# A nanobody against a Lysinibacillus DUF2325 protein

One glutamine, on a helix of the DUF2325 domain-containing protein from Lysinibacillus, sits where CDR2 and CDR3 of the starting nanobody meet. Around it, this target offers a partly hydrophobic patch, a few strand residues and loops carrying aspartates. All structures and binding changes here are computed for each variant, not measured.

Target: MNLKTIGIIGGMYKEKNLKKFEEKYSVNVICKDGRNSRKNYLFNMAKQVDCLVIVKTFCGHETMYNAKEAAKKIDTPIVYPRETNMEKVIQSAVAALA

Starting nanobody: QVQLQQSGGGLVQAGGSLRLSCAASGRTFSEQTMGWFRQAPGKEREFVGGILGIINYITYADSVRGRFTISRDDAKATVYLQMNSLKPEDTAVYYCATVSPDSKRRTFDALDIWGQGTQVTVSS

A model of the two together, with the target as the first chain:
Amino acid sequence: MNLKTIGIIGGMYKEKNLKKFEEKYSVNVICKDGRNSRKNYLFNMAKQVDCLVIVKTFCGHETMYNAKEAAKKIDTPIVYPRETNMEKVIQSAVAALA
Amino acid sequence: QVQLQQSGGGLVQAGGSLRLSCAASGRTFSEQTMGWFRQAPGKEREFVGGILGIINYITYADSVRGRFTISRDDAKATVYLQMNSLKPEDTAVYYCATVSPDSKRRTFDALDIWGQGTQVTVSS
């Protein structure tokens, strides 16, 4: 019933493969480029997702800082997987939602 | 105060189409999160589809994907559910819902303002 939404910062995965894992884990996944993300966009994303995922390898320092600040202010769960593999990234967020 | 007024339901034969409307009083939906749900007799309410308004993300339950389409008209503060290729199992009371202006969170779990419900009946 409760459909969870995961916001991934830094992982620009192909939609076809993303849909496969959305179905497997019963989640919505939204991806955003880890470069030059505006502060206001990150706050708005934090409001609308159940978990933020920061793929450190693909994020600029300013984006990472702003995403962390947004998650803290909105009280949105946030995770920092070391791996860049799409399924592993999604799994880290699913684990945080459990 | 936000109130949701629904319309557009009815009786239709299998294979037919209906469009449901959900109008908000006094507010636009341009940045609002909205969900469509349905409840068949003897079953729990289930998610049909929804929109995360600020990031303009639309999603659907697997059972309706490809047949139902969510759209909105910000000038009319109205969200639509276009239902095509209707099946008898789509028979239910359909509800729209949105998030209170006071809520910090705007996820689908935060939906707390509900429309009155609209009956949709699909006959074979």

Numbering runs sequentially along each chain, without an antibody scheme, which makes that glutamine Gln48. The binder surrounds it with Leu52, Ile54 and Ile55 from CDR2 and Thr107 from CDR3. Every substitution is in the binder, and each trial is made from and compared with the working design, the best so far.

## CDR3 and the strand edge

Trial 1, the T59Y, F108L and D109P variant, is predicted to lose much of its affinity. In the starting binder, Thr59 of CDR2 hydrogen-bonds to target Asn28, while in CDR3 Phe108 grazes the surface and Asp109 forms a salt bridge with target Lys4. Proline removes that charge and constrains the backbone, but the variant has no reliable pose, so the blame cannot be apportioned.

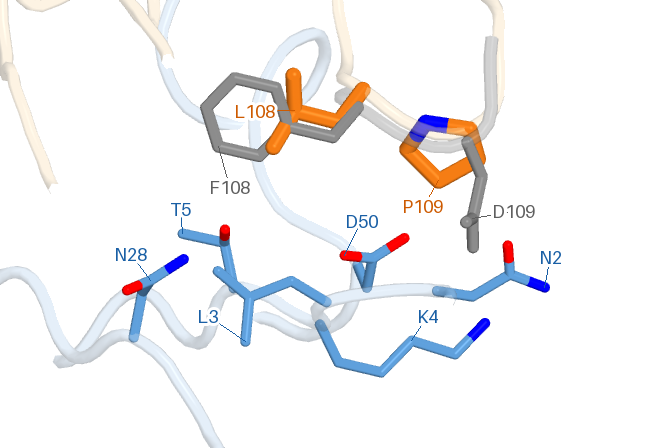
D109P and F108L laid onto the earlier pose, with old side chains gray, new ones orange and target residues, including Leu3 and Lys4, blue. Throughout, dashed lines are the polar contacts of just the one model drawn; the text counts only contacts that most of the models share.

Trial 2 combines T59S, R106Y and D109Y, and its modelled interface is likely worse than the working design's. Binder Arg106 holds target Lys47 backbone to backbone, a bond tyrosine could in principle keep. Tyrosine at 109 cannot keep the salt bridge, a plausible cost, although the new contacts are uncertain.

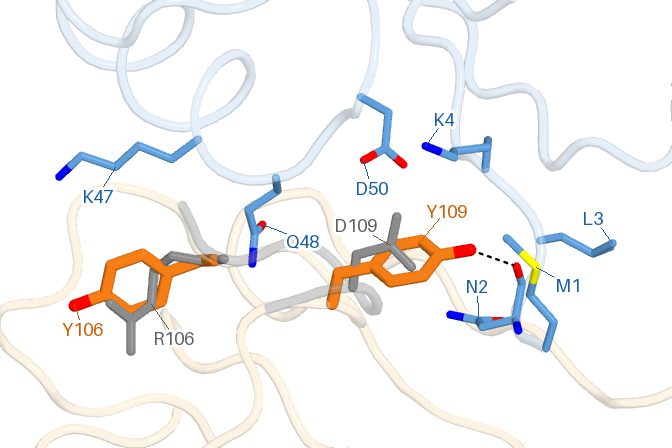
D109Y and R106Y near target Lys4, Lys47 and Asp50.

In trial 3, modelling R106E with T107R suggests much poorer binding. Binder Thr107 lies against target Gln48, Val49 and Asp50, where arginine may be too bulky, and the charge reversal next door could also disturb the loop. No dependable pose emerges to separate these possibilities.

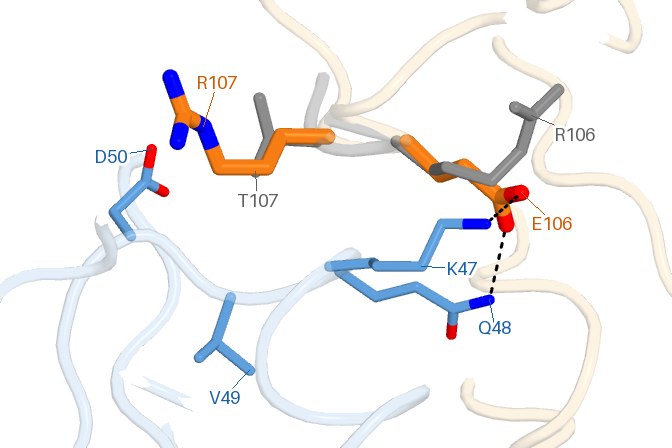
T107R and R106E beside target Lys47 through Asp50.

For trial 4, with Y57A, T59D and T107D, the predicted verdict is strongly unfavorable. Alanine removes the CDR2 ring that covers target Asn28 and Ile30, and Asp107 would put a negative charge beside target Asp50. Both explanations are inferred from the starting structure, since the variant cannot be placed with confidence.

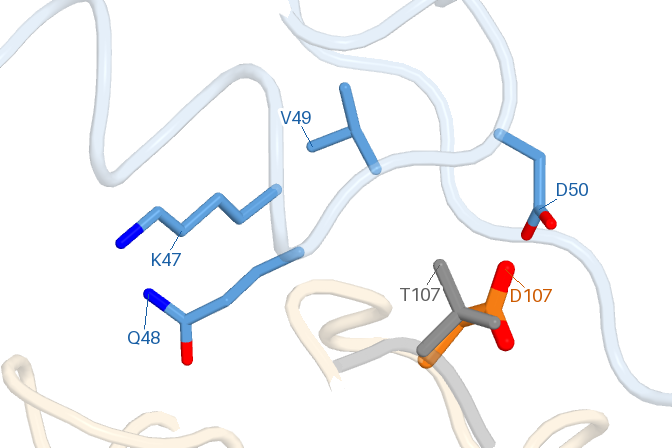
T107D laid onto the earlier pose by target Gln48, Val49 and Asp50.

Trial 5, G53L with D109E, gives a computed gain in affinity. Binder Glu109 keeps the salt bridge to target Lys4 and now lies against Leu3 and Lys4 instead of Asn2, though still near the like-charged Asp50. Binder Phe108 also settles onto target Leu3, and Gln32 in CDR1 gains a backbone hydrogen bond to target Gln48. Position 53 only grazes the target before and after, so the longer acid is the more obvious explanation, but leucine could be shaping CDR2. Both substitutions are carried forward.

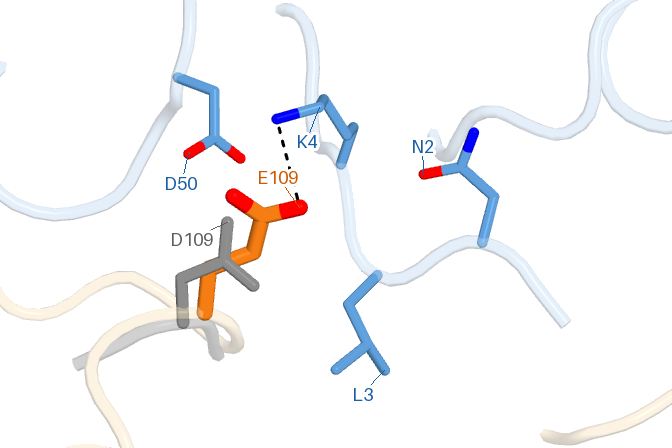
D109E among target Asn2, Leu3, Lys4 and Asp50.

## CDR2 and the helix face

Under Y57R, trial 6, the interaction is expected to be essentially unaffected. Arginine covers target Asn28 and Ile30 as tyrosine does, adding a hydrogen bond to Asn28 and a salt bridge to Glu22, while binder Glu109 slips off target Leu3. Exposed salt bridges often barely repay the cost of shedding water, which may apply here. Tyr57 stays in the working design.

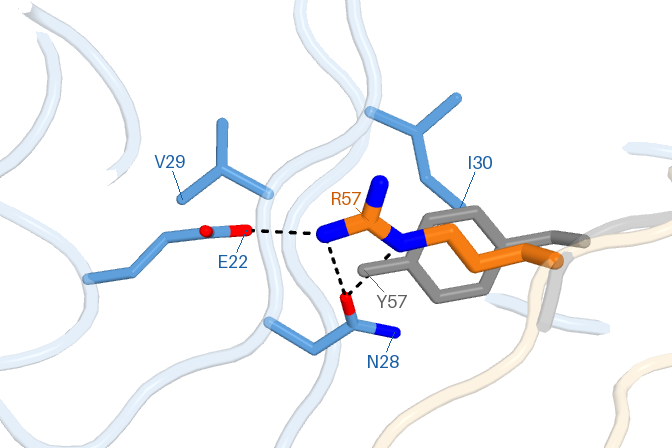
Y57R with target Glu22, Asn28 and Ile30.

The L52T and R105V variant of trial 7 suffers a large predicted loss of affinity. In the working design, Leu52 rests on target Gln48, and Arg105 pairs with target Asp50, leans on Ile74 and hydrogen-bonds to the Asp75 backbone. Two short, branched side chains probably cannot span those distances, though there is no trustworthy pose to confirm it.

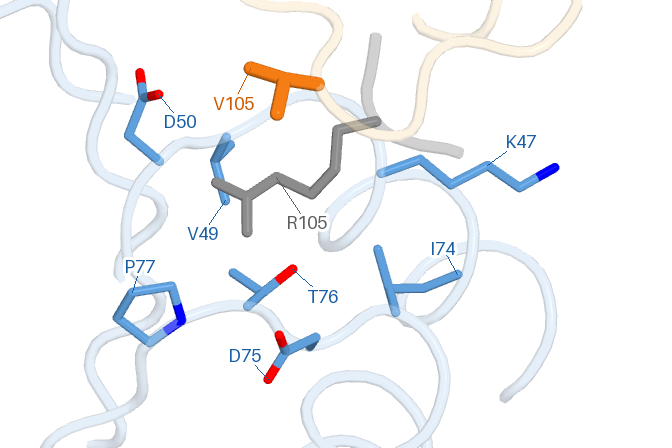
R105V laid onto the earlier pose near target Asp50, Ile74 and Asp75.

Trial 8 makes I55F alone, and the modelled interface is likely better than the working design's. Phenylalanine retains isoleucine's contacts with target Tyr41, Asn44 and Gln48 and also reaches Met45. Backbone hydrogen bonds from binder residues 32, 54 and 55 to target Gln48 disappear, so broader coverage of the helix seems to outweigh them in this setting. Phe55 joins the working design.

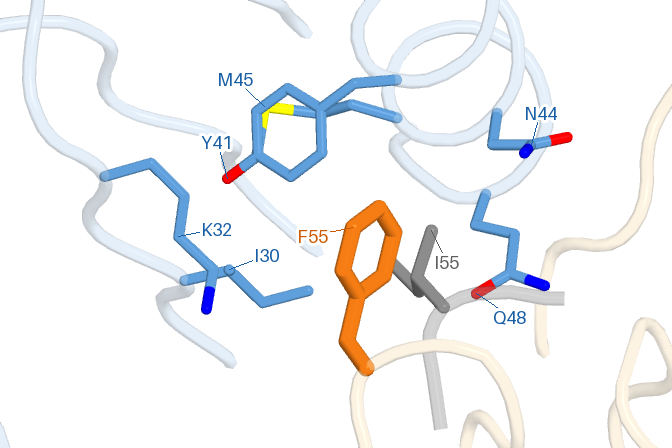
I55F against target Tyr41, Asn44, Met45 and Gln48.

In trial 9, modelling Q32M, F55I and Y57I suggests poorer binding. The backbone bonds to target Gln48 return. However, binder Tyr57 by now hydrogen-bonds to target Glu22 and the Val29 backbone, and isoleucine gives up both, touching only Ile30. Binder Glu109 also leaves target Leu3. No single substitution can be held responsible.

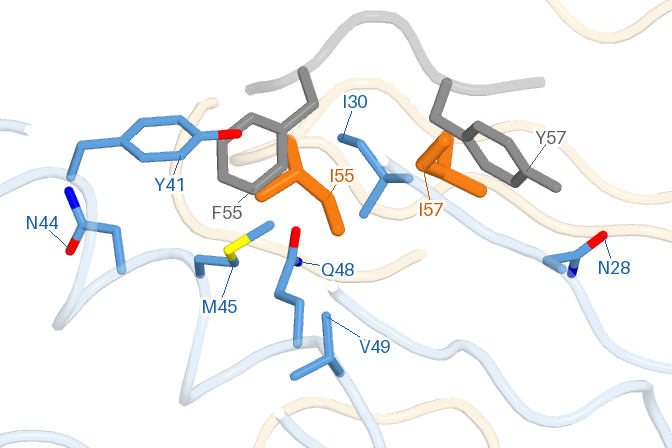
F55I and Y57I with target Asn28, Ile30, Met45 and Gln48.

For Y57I with K104T, trial 10, the computed verdict is strongly unfavorable. Binder Ile57 again keeps only the contact with target Ile30, this time with Phe55 as its neighbor. In CDR3, Thr104 stays on target Ile74 but lacks lysine's hydrogen bond to the Lys73 backbone. Both sites therefore shed polar contacts, which may account for the loss.

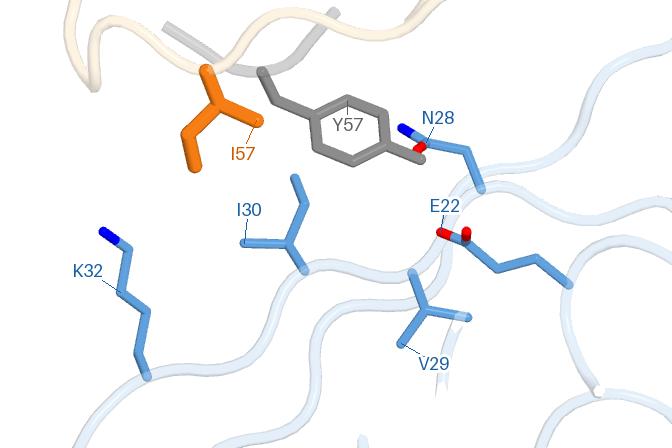
Y57I near target Glu22, Asn28, Val29 and Ile30.

Trial 11, T33Q with F55H, gives a large predicted loss in affinity. Thr33 in CDR1 only brushes target Gln48, and a longer glutamine might crowd it. Histidine keeps a ring at binder position 55, but a more polar one, perhaps ill suited to target Tyr41 and Met45. The variant's placement is too uncertain to test either idea.

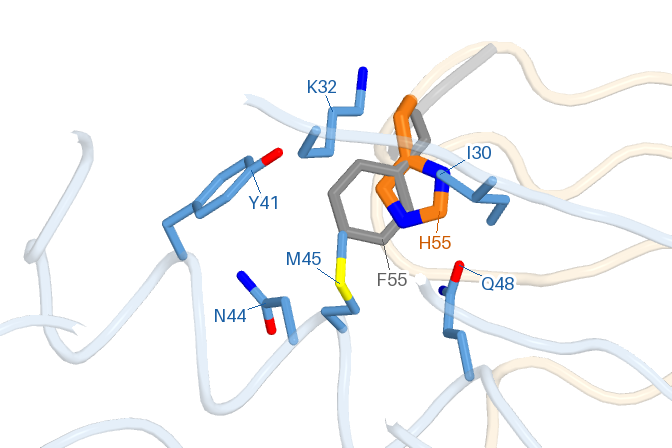
F55H laid onto the earlier pose by target Tyr41, Met45 and Gln48.

## The CDR3 rim at target Ile74

With K104T alone, trial 12, the interaction is expected to be about the same. Threonine keeps the contact with target Ile74 and loses the bond to Lys73, while framework Phe47 picks up target Met1. That bond looks dispensable, which points to Y57I as the damaging change in trial 10. The working design keeps Lys104.

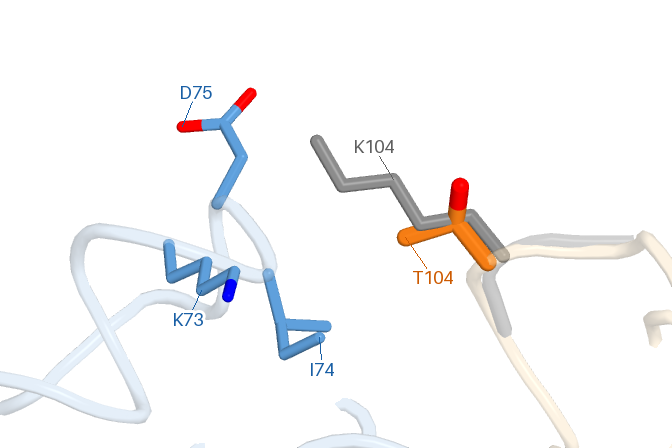
K104T beside target Lys73, Ile74 and Asp75.

The K104V and R106H variant of trial 13 is predicted to keep roughly the same affinity. Valine also rests on target Ile74, and histidine preserves the backbone bond to target Lys47, lying against that residue without arginine's like charge. A main-chain contact can tolerate a new side chain, as it seems to here. Neither substitution is adopted.

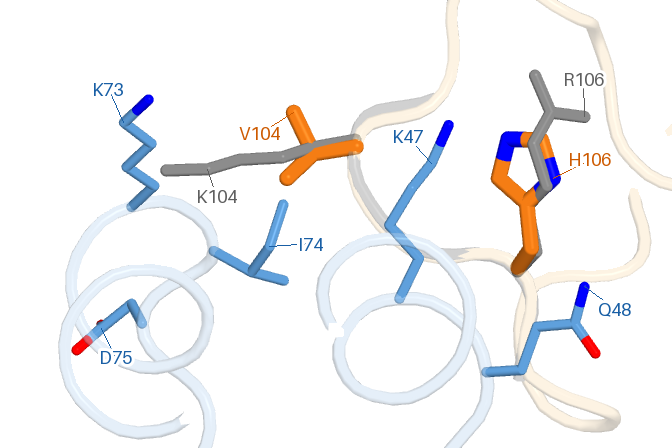
R106H and K104V with target Lys47, Lys73 and Ile74.

Trial 14 pairs Y57T with K104Y, and its modelled interface is likely far worse than the working design's. Threonine at 57 is probably too short to reach target Glu22, and a ring at 104 may crowd target Ile74. No reliable pose is found, though the result echoes trial 10, where the binder also loses Tyr57 while keeping Phe55.

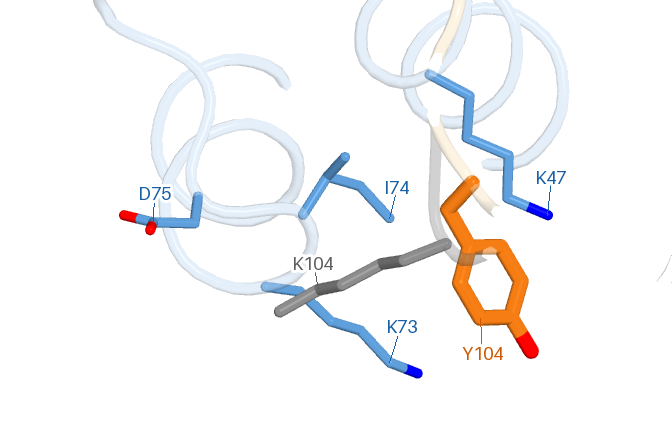
K104Y laid onto the earlier pose near target Lys73 and Ile74.

## CDR2 and the rim together

In trial 15, modelling Q32M, F55I and K104T suggests poorer binding. Binder Ile55 touches target Tyr41 and Met45 but gives up the ring's packing against Asn44 and Gln48, and framework Asp62 approaches the like-charged target Glu23. The backbone bonds to target Gln48 return, apparently without compensating.

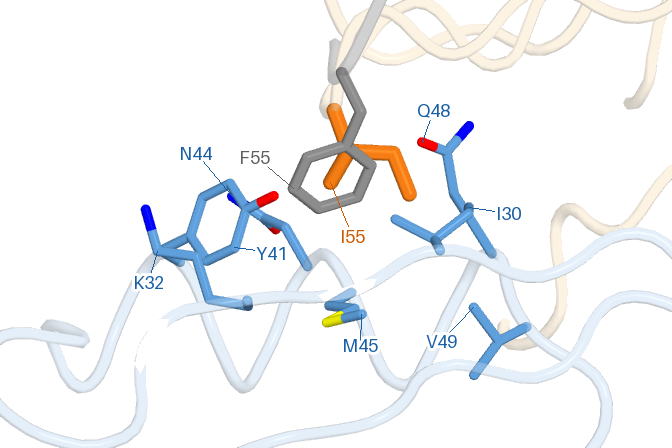
F55I with target Tyr41, Asn44, Met45 and Gln48.

For F55I with K104P, trial 16, the predicted verdict is unfavorable. Binder Ile55 now packs against target Tyr41 alone, and Pro104 scarcely reaches target Ile74. Binder Gln32 and Ile54 regain contact with target Gln48, but the result fits trial 8, where phenylalanine outperforms isoleucine alongside Tyr57. Proline may add a cost of its own.

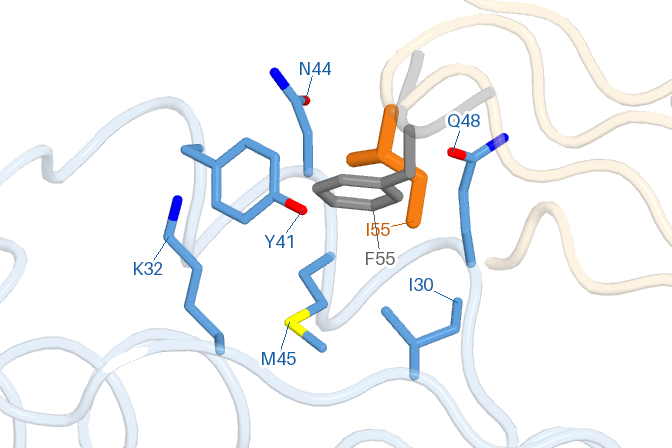
F55I facing target Ile30, Tyr41 and Met45.

Trial 17, combining F55I, Y57I and K104T, gives a computed gain in affinity. Binder Ile55 trades target Tyr41 and Asn44 for Ile30, keeps Met45 and Gln48, and recovers its backbone bond to Gln48, as does binder Gln32. Binder Ile57 rests on target Asn28, which Thr59 releases, and Thr104 hardly touches the target. Binder Leu52 and Phe47 gain target Thr5 and Met1, respectively.

Only position 55 distinguishes this variant from trial 10, so the preference there depends on its surroundings. Perhaps the two isoleucines let CDR2 seat differently. Trial 9 has that pair too, but with Met32 and Lys104, so the pair alone is insufficient, and the contacts do not fully explain why. All three substitutions are carried forward.

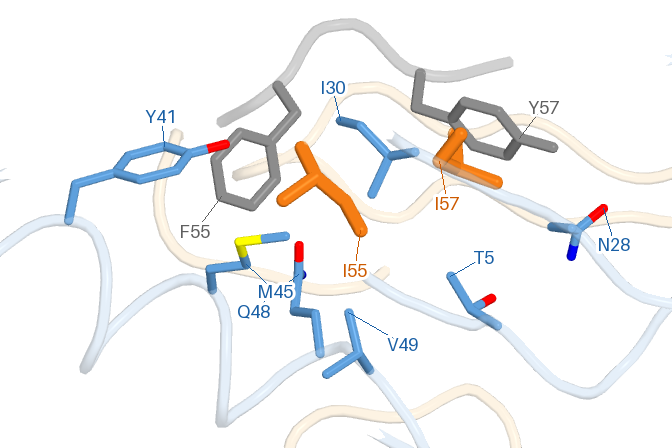
F55I and Y57I among target Asn28, Ile30, Met45 and Gln48.

## Around the CDR3 arginines

Under R106E, trial 18, the interaction is expected to be strongly disfavored. Binder Arg106 lies against target Lys47, so glutamate might seem a natural partner, yet the variant has no dependable pose. Since histidine is tolerated in trial 13, the trouble may be the added negative charge, with target Asp50 and Asp75 near this loop. The same substitution could account for trial 3.

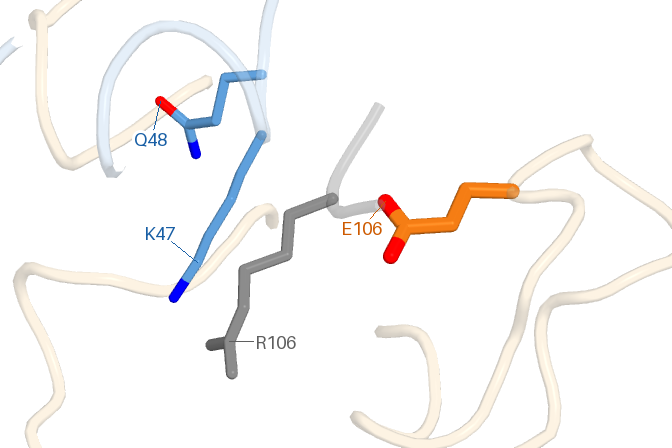
R106E laid onto the earlier pose beside target Lys47 and Gln48.

The L52S, I57V and R105Q variant of trial 19 is predicted to lose affinity heavily. Each change shortens a contacting binder side chain: Leu52 on target Thr5 and Gln48, Ile57 on target Asn28, and Arg105 on target Ile74 and Asp75. Lost packing is a reasonable inference, but the new contacts cannot be established.

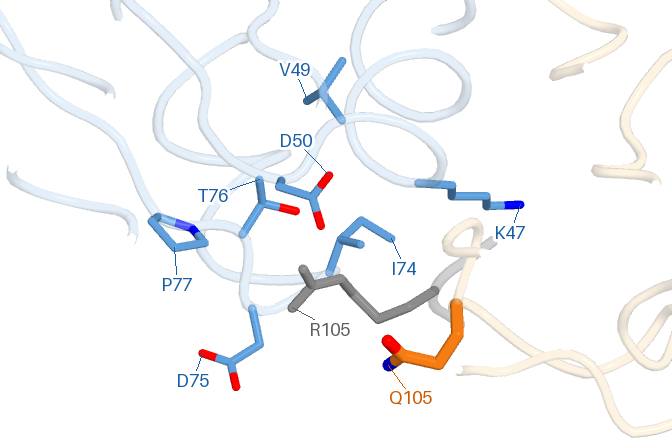
R105Q laid onto the earlier pose near target Asp50, Ile74 and Asp75.

## The whole interface

The best design is that of trial 17, which differs from the start by G53L, Y57I, K104T and D109E. It is predicted to bind far better than the starting nanobody, and its interface is modelled with confidence.

Final nanobody: QVQLQQSGGGLVQAGGSLRLSCAASGRTFSEQTMGWFRQAPGKEREFVGGILLIINIITYADSVRGRFTISRDDAKATVYLQMNSLKPEDTAVYYCATVSPDSTRRTFEALDIWGQGTQVTVSS

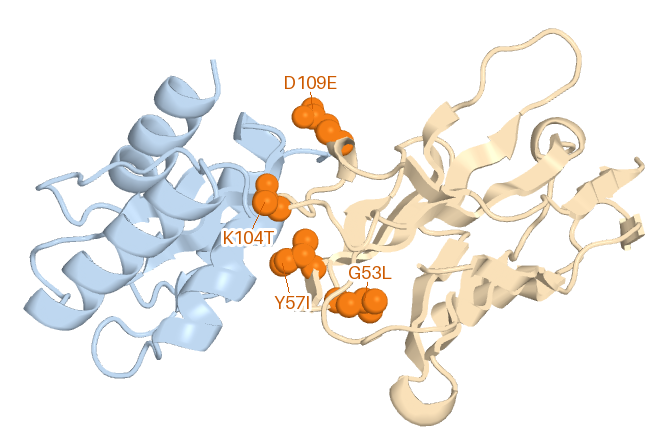
The final complex, with the target pale blue, the binder pale orange and side chains that differ from the start as orange spheres.

The predictions favor a binder that encloses target Gln48, with hydrogen bonds from binder residues 32, 33, 54 and 55 and packing from Leu52, Ile54, Ile55 and Thr107. Binder position 55 does best with a hydrophobic side chain chosen together with position 57: phenylalanine alongside Tyr57, or, better still, isoleucine alongside Ile57 when Gln32 and Thr104 are present.

In CDR3, they favor an acid at 109 facing target Lys4, with glutamate tested only in the company of Leu53. They also favor keeping the long Arg105 against target Ile74 and Asp75, and the backbone bond from residue 106 to target Lys47, which arginine or histidine can supply. Binder position 104 is more forgiving, accepting lysine, threonine or valine in the Phe55 design.

The clearest thing to avoid is glutamate at binder position 106. Small polar residues at 52, shorter ones at 105, histidine at 55 and charges at 107 are also suspect, though each appears only in combination. Above all, the predictions favor judging neighboring CDR2 substitutions together, because the better side chain at one position can change with its neighbors.